Researcher: The target is a ribonuclease HI family protein, with this sequence: MKTTIYTDGACYPNPGIMGVGIVIEQNNKIIKEISKKLNRGTNNTAEYMAVIIALEEAKKMRISSIDLFIDSALVVGQLEYGYKINKPHLKELNDKVSDLRKEFKKVTIVRNERENNERADRLSKKAIFGP

The starting design is a 90-residue minibinder: SKEENLRFLKIVREFAKEVKGMGTEDEEDLEKLQKLFKKTHKEYRKFMDSLDDSDEEKELKELTQSEFFEVNTRLKILIIEAERKIEARQ

Co-folded model of the target and the binder:
């Protein structure tokens, strides 16, 4: 059974309060949504945290294989394409994602285009701004 | 170097053309996609291993990485599509 996860991290203003939005789908059906407010940070930190929280939840749900769609070109570039990580905090988050990936049989990371990430985007903004 | 970047950029554009002609309908298509995916990663590793910290050609390097990023993203999406179509027929 294929599991698809969409993530978005938001921070308004940047820096400021962070929010994450996560959608977990199986067989083209949404089986879980997460909208979570986090402490203050940056937009890039929020994007990394969305991935971390999504993988932690997938582990709790005992999901073994994931197609993970991430809205951030920076995060995907740093995880998959060897882009430099100059900020030590982002390096720590990148390392945590790499460690979490080892707990799965397969995690395919794909850069998502904005139009396909609408629900995760709404969840991240809802976390910051409320209903 | 400029020559190394231009050589790899040409390779990336050849991959892009190859990807445009690939289908997602069955296991044969999936195998072709996976084979190309493995080949593209092998070439990207060679390119990354050839890079130094000189940024004389920073804009060209960024263009090359961006074009590879786009081709590789398209290829991953096609693989996912092929896998879904095969699963749906079972």
């Amino acid at each position: 059974m294929k599991t698809t996860i969409y993530t978005d991290g938001a921070c308004y203003p940047n820096p400021g309060i962070m929010g994450v939005g996560i959608v977990i789908e199986q067989n083209n059906k949404i089986i879980k949504e997460i909208s979570k407010k986090l402490n203050r940070g940056t937009n890039n930190t929020a994007e990394y945290m969305a991935v971390i929280i999504a993988l932690e939840e997938a582990k709790k749900m005992r999901i073994s294989s994931i197609d993970l769609f991430i809205d951030s070109a920076l995060v995907v570039g740093q995880l998959e394409y060897g882009y430099k990580i100059n900020k030590p905090h982002l390096k720590e988050l990148n390392d945590k994602v790499s460690d979490l990936r080892k707990e799965f049989k397969k995690v395919t990371i794909v850069r998502n285009e904005r139009e396909n990430n609408e629900r995760a985007d709404r969840l991240s903004k809802k976390a910051i701004f409320g209903p | 170097s400029k020559e190394e970047n231009l050589r790899f950029l040409k390779i990336v554009r050849e991959f892009a053309k190859e990807v445009k002609g690939m289908g997602t309908e069955d296991e044969e298509d999936l195998e072709k996609l996976q084979k190309l995916f493995k080949k593209t990663h092998k070439e990207y590793r060679k390119f990354m291993d050839s890079l130094d910290d000189s940024d004389e050609e920073k804009e060209l390097k960024e263009l090359t990485q961006s074009e590879f990023f786009e081709v590789n993203t398209r290829l991953k999406i096609l693989i996912i599509e092929a896998e879904r179509k095969i699963e749906a027929r079972q």

Where do they meet?

Modeller: All structures and binding effects here are computed, with nothing measured. The binder's third helix lies across the target's helix residues Ala73, Val76 and Glu80, loop residues Tyr81 and Tyr83, and strand residues including Thr4, Asp67, Phe69 and Ile109 to Arg111, reaching as far as target Lys2. The binder's second helix adds Tyr44, beside target Tyr81. Each candidate is compared with the template, meaning the best design so far.

Researcher: Does M48L make the binder stick better to the target?

Modeller: Yes, it improves predicted binding, and this candidate becomes the template. Binder Met48, in helix 2, only grazes target Tyr81 and Gly82, and leucine does the same, so the contacts don't explain the gain. A less flexible hydrophobic side chain may help settle the binder's helices.

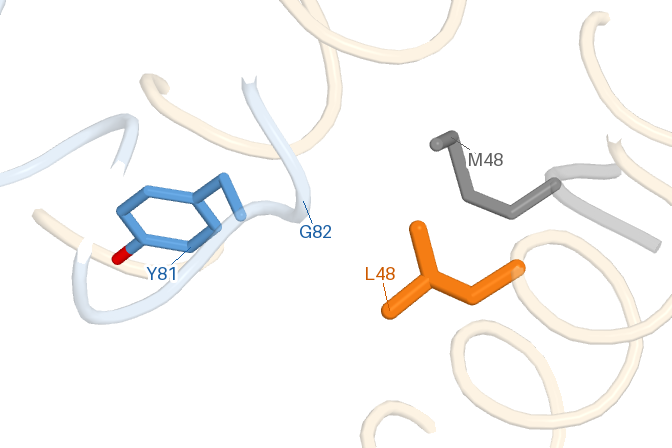
M48L beside target Tyr81 and Gly82, with the old side chain in gray, the new one in orange and target residues in blue. The close-ups each come from a single predicted structure, whose polar contacts are dashed; the text goes by what most predictions agree on, which may be fewer bonds.

Researcher: How does E83D look for binding?

Modeller: Poor; predicted binding deteriorates sharply. Binder Glu83, in helix 3, forms a salt bridge with target Lys2. Aspartate keeps that bridge, but elsewhere binder Gln65 loses contact with target Tyr83. Perhaps reaching the lysine with a shorter side chain shifts the helix.

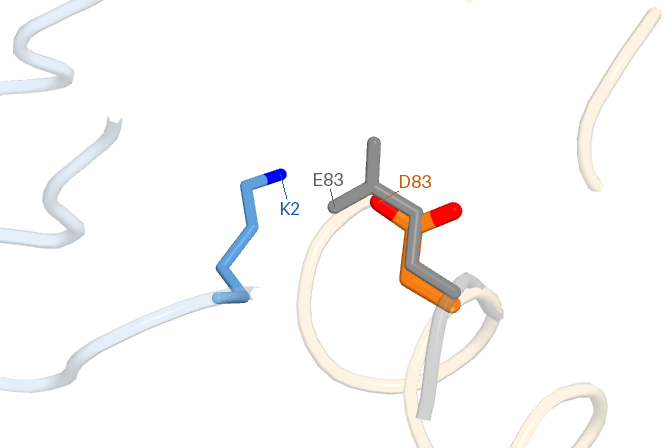
E83D with target Lys2.

Researcher: True or false: F68L would outperform the template.

Modeller: False, it is predicted to underperform by a wide margin. Binder Phe68, in helix 3, rests against target Tyr81, and with leucine the binder cannot be placed reliably. Leucine is hydrophobic too, so the broad, flat ring may be what suits the tyrosine.

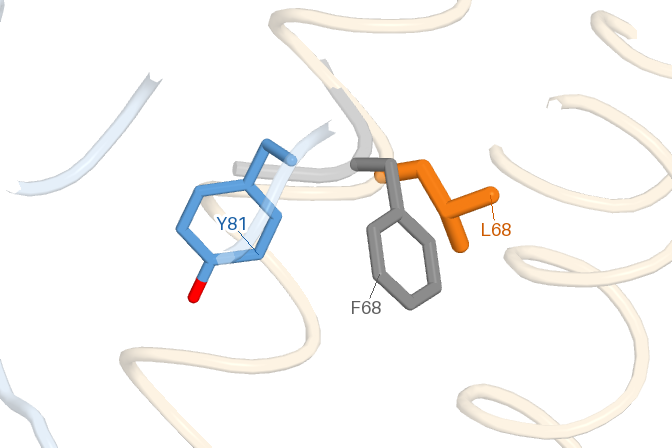
F68L overlaid on the template's pose, with target Tyr81.

Researcher: What's the verdict on K76L?

Modeller: Unfavourable, with much weaker binding expected. Binder Lys76, in helix 3, makes a salt bridge with target Glu80, hydrogen-bonds to target Tyr81 and the Ile109 backbone, and lies against target Thr108 and Val110. The leucine candidate has no dependable docking arrangement. Leucine offers hydrocarbon surface, but probably fails for lack of the charged amino group that makes those polar links.

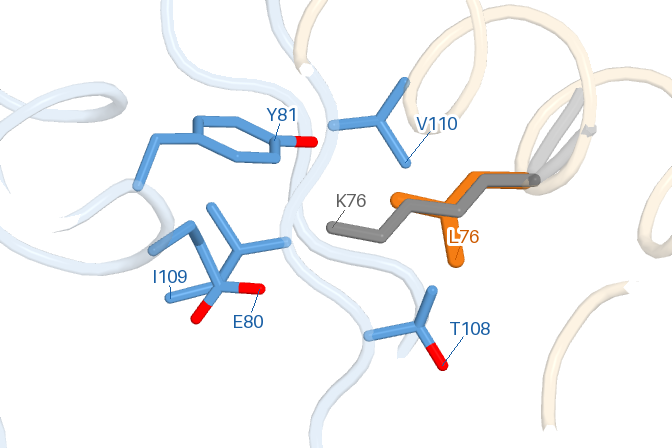
K76L overlaid on the template's pose, with target Glu80, Tyr81, Thr108, Ile109 and Val110.

Researcher: Does R84Q help the binder hold on?

Modeller: No, it makes predicted binding worse. Binder Arg84, late in helix 3, hydrogen-bonds to target Thr4, whereas glutamine keeps no consistent contact with the target. Glutamine can also donate hydrogen bonds, but may be too short to reach this strand.

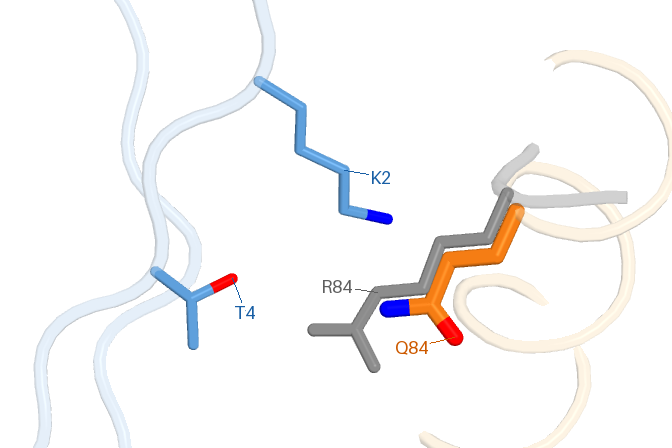
R84Q with target Lys2 and Thr4.

Researcher: How does Y44F look?

Modeller: Poor; modelled binding falls steeply. Binder Tyr44, in helix 2, leans on target Tyr81 and hydrogen-bonds to its backbone. With phenylalanine, the binder's position becomes uncertain. The substitution removes only the hydroxyl, which suggests that this hydrogen bond is an important anchor.

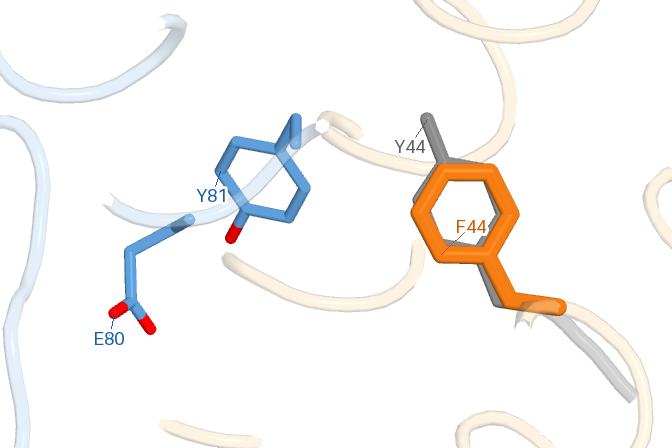
Y44F overlaid on the template's pose, with target Glu80 and Tyr81.

Researcher: True or false: E83S would bind better than the template.

Modeller: False, it is expected to do far worse. Serine cannot reproduce binder Glu83's salt bridge to target Lys2, and no trustworthy complex emerges. Taken with the aspartate result, this suggests that the position needs both glutamate's charge and its length.

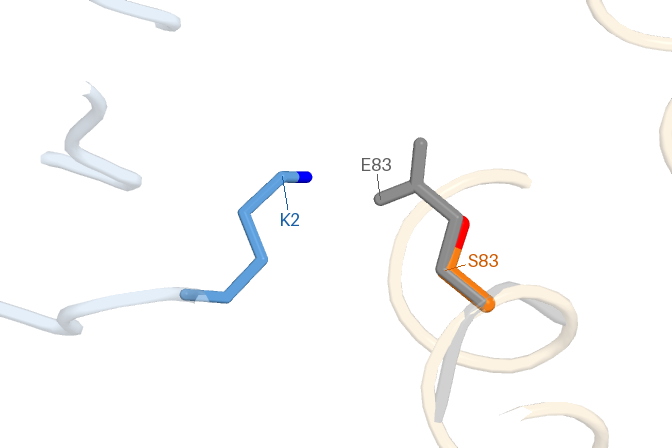
E83S overlaid on the template's pose, with target Lys2.

Researcher: What's the verdict on T73M?

Modeller: Unfavourable, with far weaker predicted binding. Binder Thr73, in helix 3, just brushes target Tyr81, Val110 and Arg111. Methionine leaves the binding arrangement unresolved. Light contact need not mean spare room, and the longer side chain may crowd the interface.

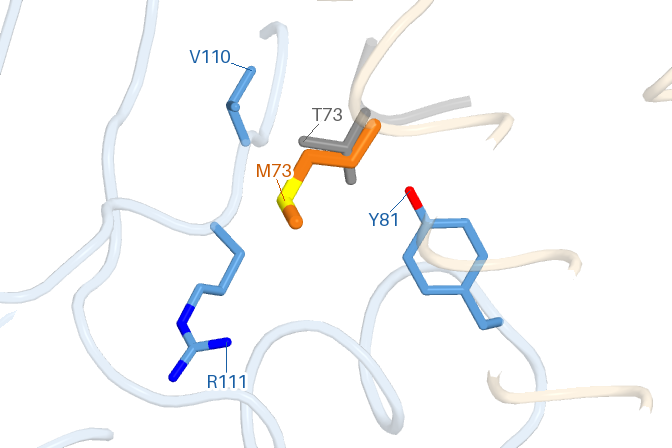
T73M with target Tyr81, Val110 and Arg111.

Researcher: Does T73W make the binder stick better?

Modeller: No, it makes computed binding much worse. Tryptophan puts a bulky double ring where binder Thr73 skims the target, and again the placement is unreliable. Both larger residues fare badly, consistent with a tight space, though both also remove threonine's hydroxyl and branching.

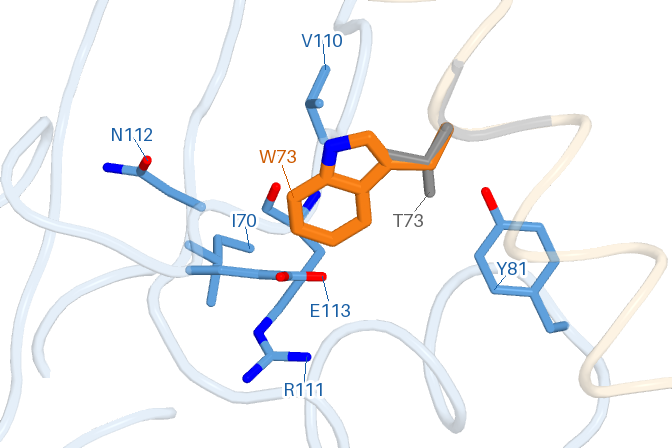
T73W overlaid on the template's pose, with target Ile70, Tyr81, Val110, Arg111, Asn112 and Glu113.

Researcher: How does H41A look for binding?

Modeller: Promising: predicted binding improves, and the template now carries M48L/H41A. Neither histidine nor alanine at this helix 2 position makes a lasting target contact, so the contacts offer no direct explanation. Alanine favours helices and might steady the one bearing binder Tyr44.

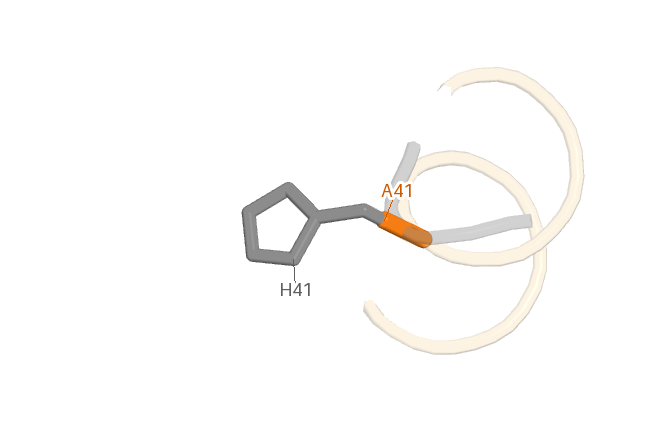
H41A, with no target residue near enough to be drawn.

Researcher: True or false: Q65R would outperform this template.

Modeller: False, it is predicted to fall far short. Binder Gln65, in helix 3, hydrogen-bonds to the backbone of target Tyr81 and sits against target Tyr83. Arginine keeps only the Tyr83 contact. Target Tyr81 also loses its packing with binder Phe68 and its hydrogen bond with binder Asn72, so the longer, charged side chain seems to disturb the fit around this loop.

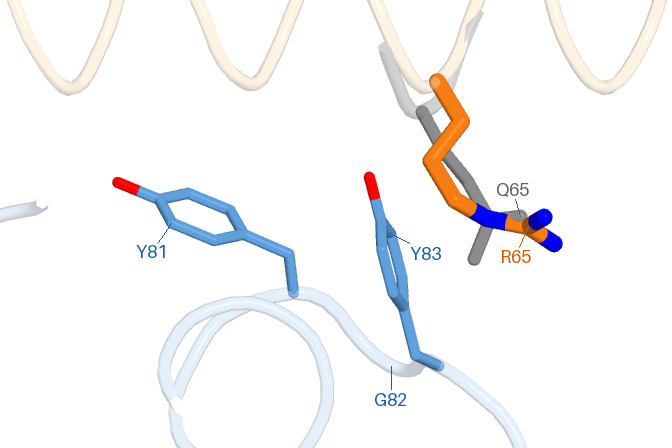
Q65R with target Tyr81, Gly82 and Tyr83.

Researcher: What's the verdict on F68M?

Modeller: Unfavourable, with much weaker modelled binding. Flexible methionine replaces the binder ring that meets target Tyr81, and the complex is no longer predicted with confidence. With leucine also falling short, the likely preference is for an aromatic side chain.

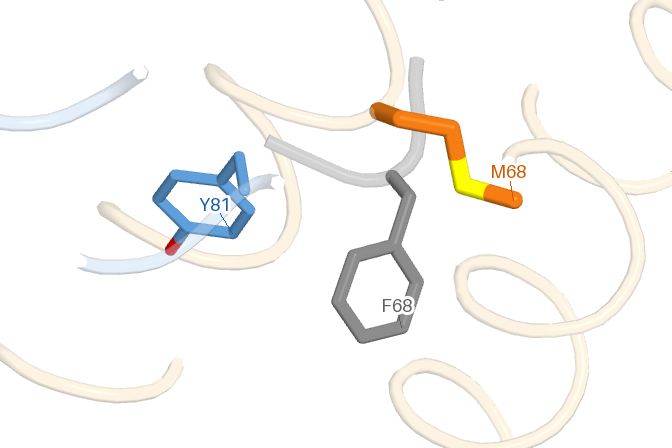
F68M with target Tyr81.

Researcher: Does N72D tighten the binder's hold?

Modeller: Yes, it improves predicted binding, making M48L/H41A/N72D the template. Binder Asn72, in helix 3, touches target Tyr81 and hydrogen-bonds to it, and aspartate preserves both interactions. The shapes are nearly identical, but a charged carboxylate may accept a stronger hydrogen bond from the tyrosine hydroxyl.

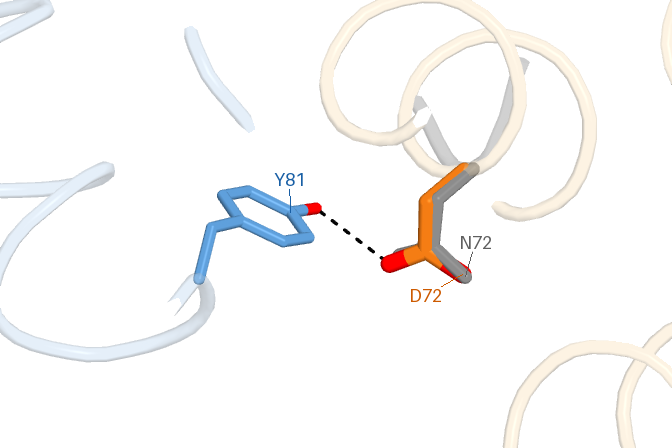
N72D with target Tyr81.

Researcher: How does F69V look?

Modeller: Unremarkable, with predicted binding about unchanged, so the template stays. Binder Phe69, in helix 3, spreads over target Ala73, Val76, Gly77, Tyr81, Tyr83 and Arg111. Valine retains only Tyr81, and binder Gln65 loses its hydrogen bonds to the target backbone at Tyr81 and Gly82. The contacts don't explain why this costs so little, though the retained packing may be the part that matters most.

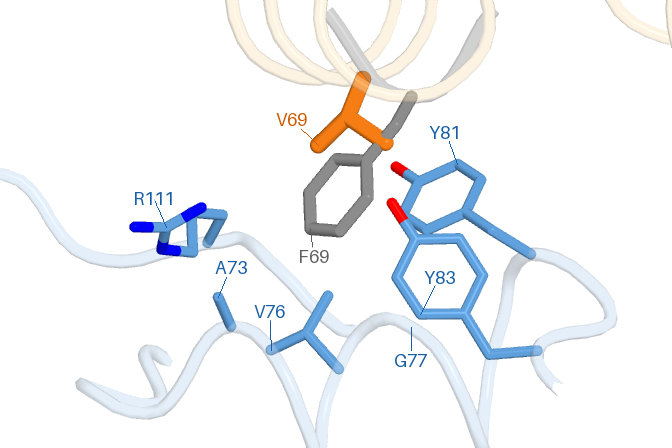
F69V with target Ala73, Val76, Gly77, Tyr81, Tyr83 and Arg111.

Researcher: True or false: Q65R would outperform the template now that it contains Asp72.

Modeller: False, it is still expected to underperform. Binder Gln65 here hydrogen-bonds to the backbone of target Tyr81 and Gly82. Arginine gives up those bonds while staying against target Tyr83. A setback on both templates suggests that glutamine's fit to the loop backbone matters.

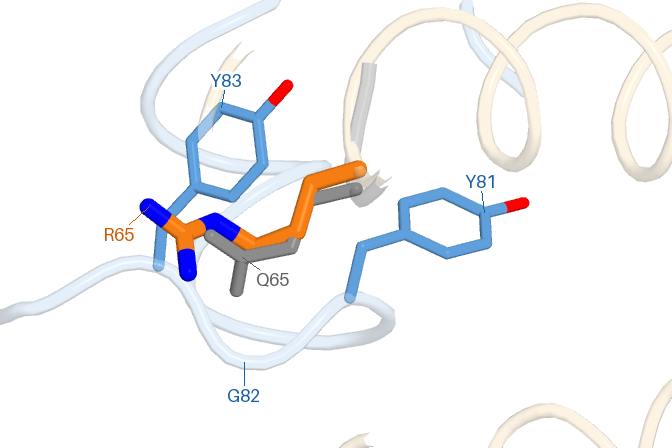
Q65R in the Asp72 template, with target Tyr81, Gly82 and Tyr83.

Researcher: What's the verdict on F69G?

Modeller: Unfavourable, with far weaker computed binding. Binder Phe69's broad contact shrinks to a faint touch on target Tyr81, and binder Lys76 loses its hydrogen bond to that tyrosine. Since valine is tolerated, some hydrophobic bulk appears to be enough. Glycine supplies none and may also loosen the helix.

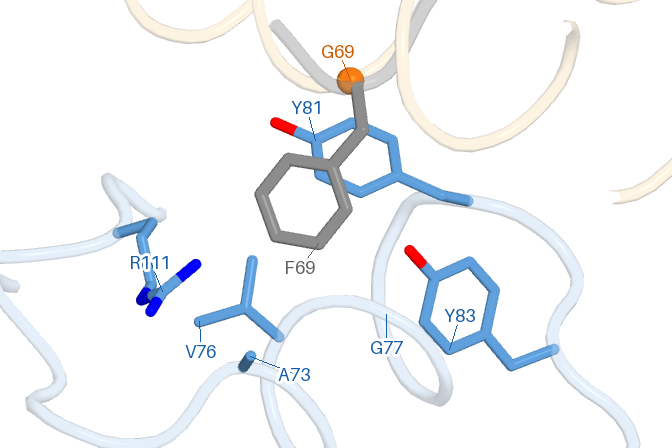
F69G with target Ala73, Val76, Gly77, Tyr81, Tyr83 and Arg111.

Researcher: Does S66A make the binder stick better?

Modeller: No, predicted binding stays roughly where it is, and the substitution is not kept. Binder Ser66, in helix 3, makes only glancing contact with target Tyr83, as does alanine. The hydroxyl seems to contribute little.

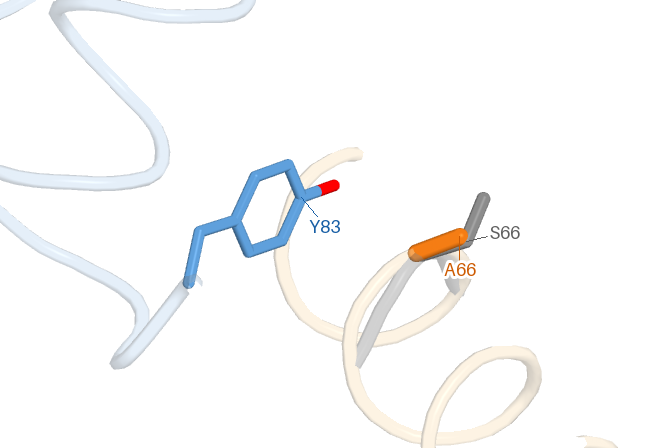
S66A with target Tyr83.

Researcher: Which design comes out best overall?

Modeller: M48L/H41A/N72D, which has a confidently modelled interface and is predicted to bind far better than the starting design. Its sequence is: SKEENLRFLKIVREFAKEVKGMGTEDEEDLEKLQKLFKKTAKEYRKFLDSLDDSDEEKELKELTQSEFFEVDTRLKILIIEAERKIEARQ

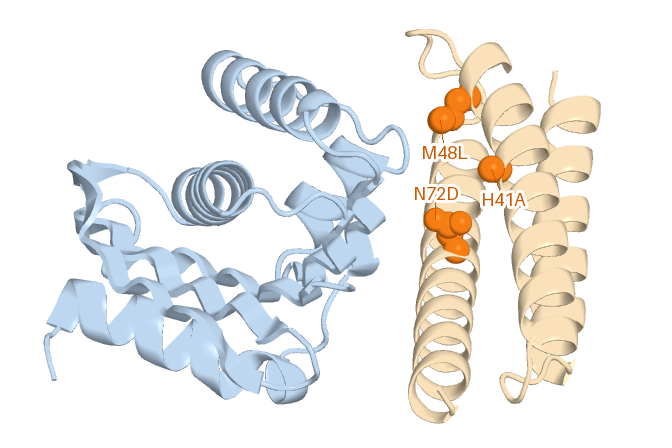
The final complex, with the target in pale blue, the binder in pale orange and the M48L/H41A/N72D side chains as orange spheres.

Researcher: So what does this target want from a binder?

Modeller: The predictions favour a close fit around target Tyr81. On the binder, that means tyrosine at 44 to bond to its backbone, an aromatic ring at 68, aspartate over asparagine at 72, and lysine at 76, which also links to target Glu80 and Ile109. Glutamine at 65 suits the loop backbone, and 69 needs some hydrophobic bulk, whether phenylalanine or valine.

Farther along the binder, they favour long, charged side chains: Glu83 for target Lys2 and Arg84 for target Thr4. Binder Ile77 and Ile80 cover the target's strands, though no candidate tests them. Leucine at 48 and alanine at 41 are preferred despite little or no target contact, possibly because they support the binder's fold.

The predictions argue against bulky residues at binder position 73, arginine at 65, glycine at 69 and shorter side chains at 83 or 84. They also disfavour removing the hydroxyl at 44, the ring at 68 or the charged tip at 76.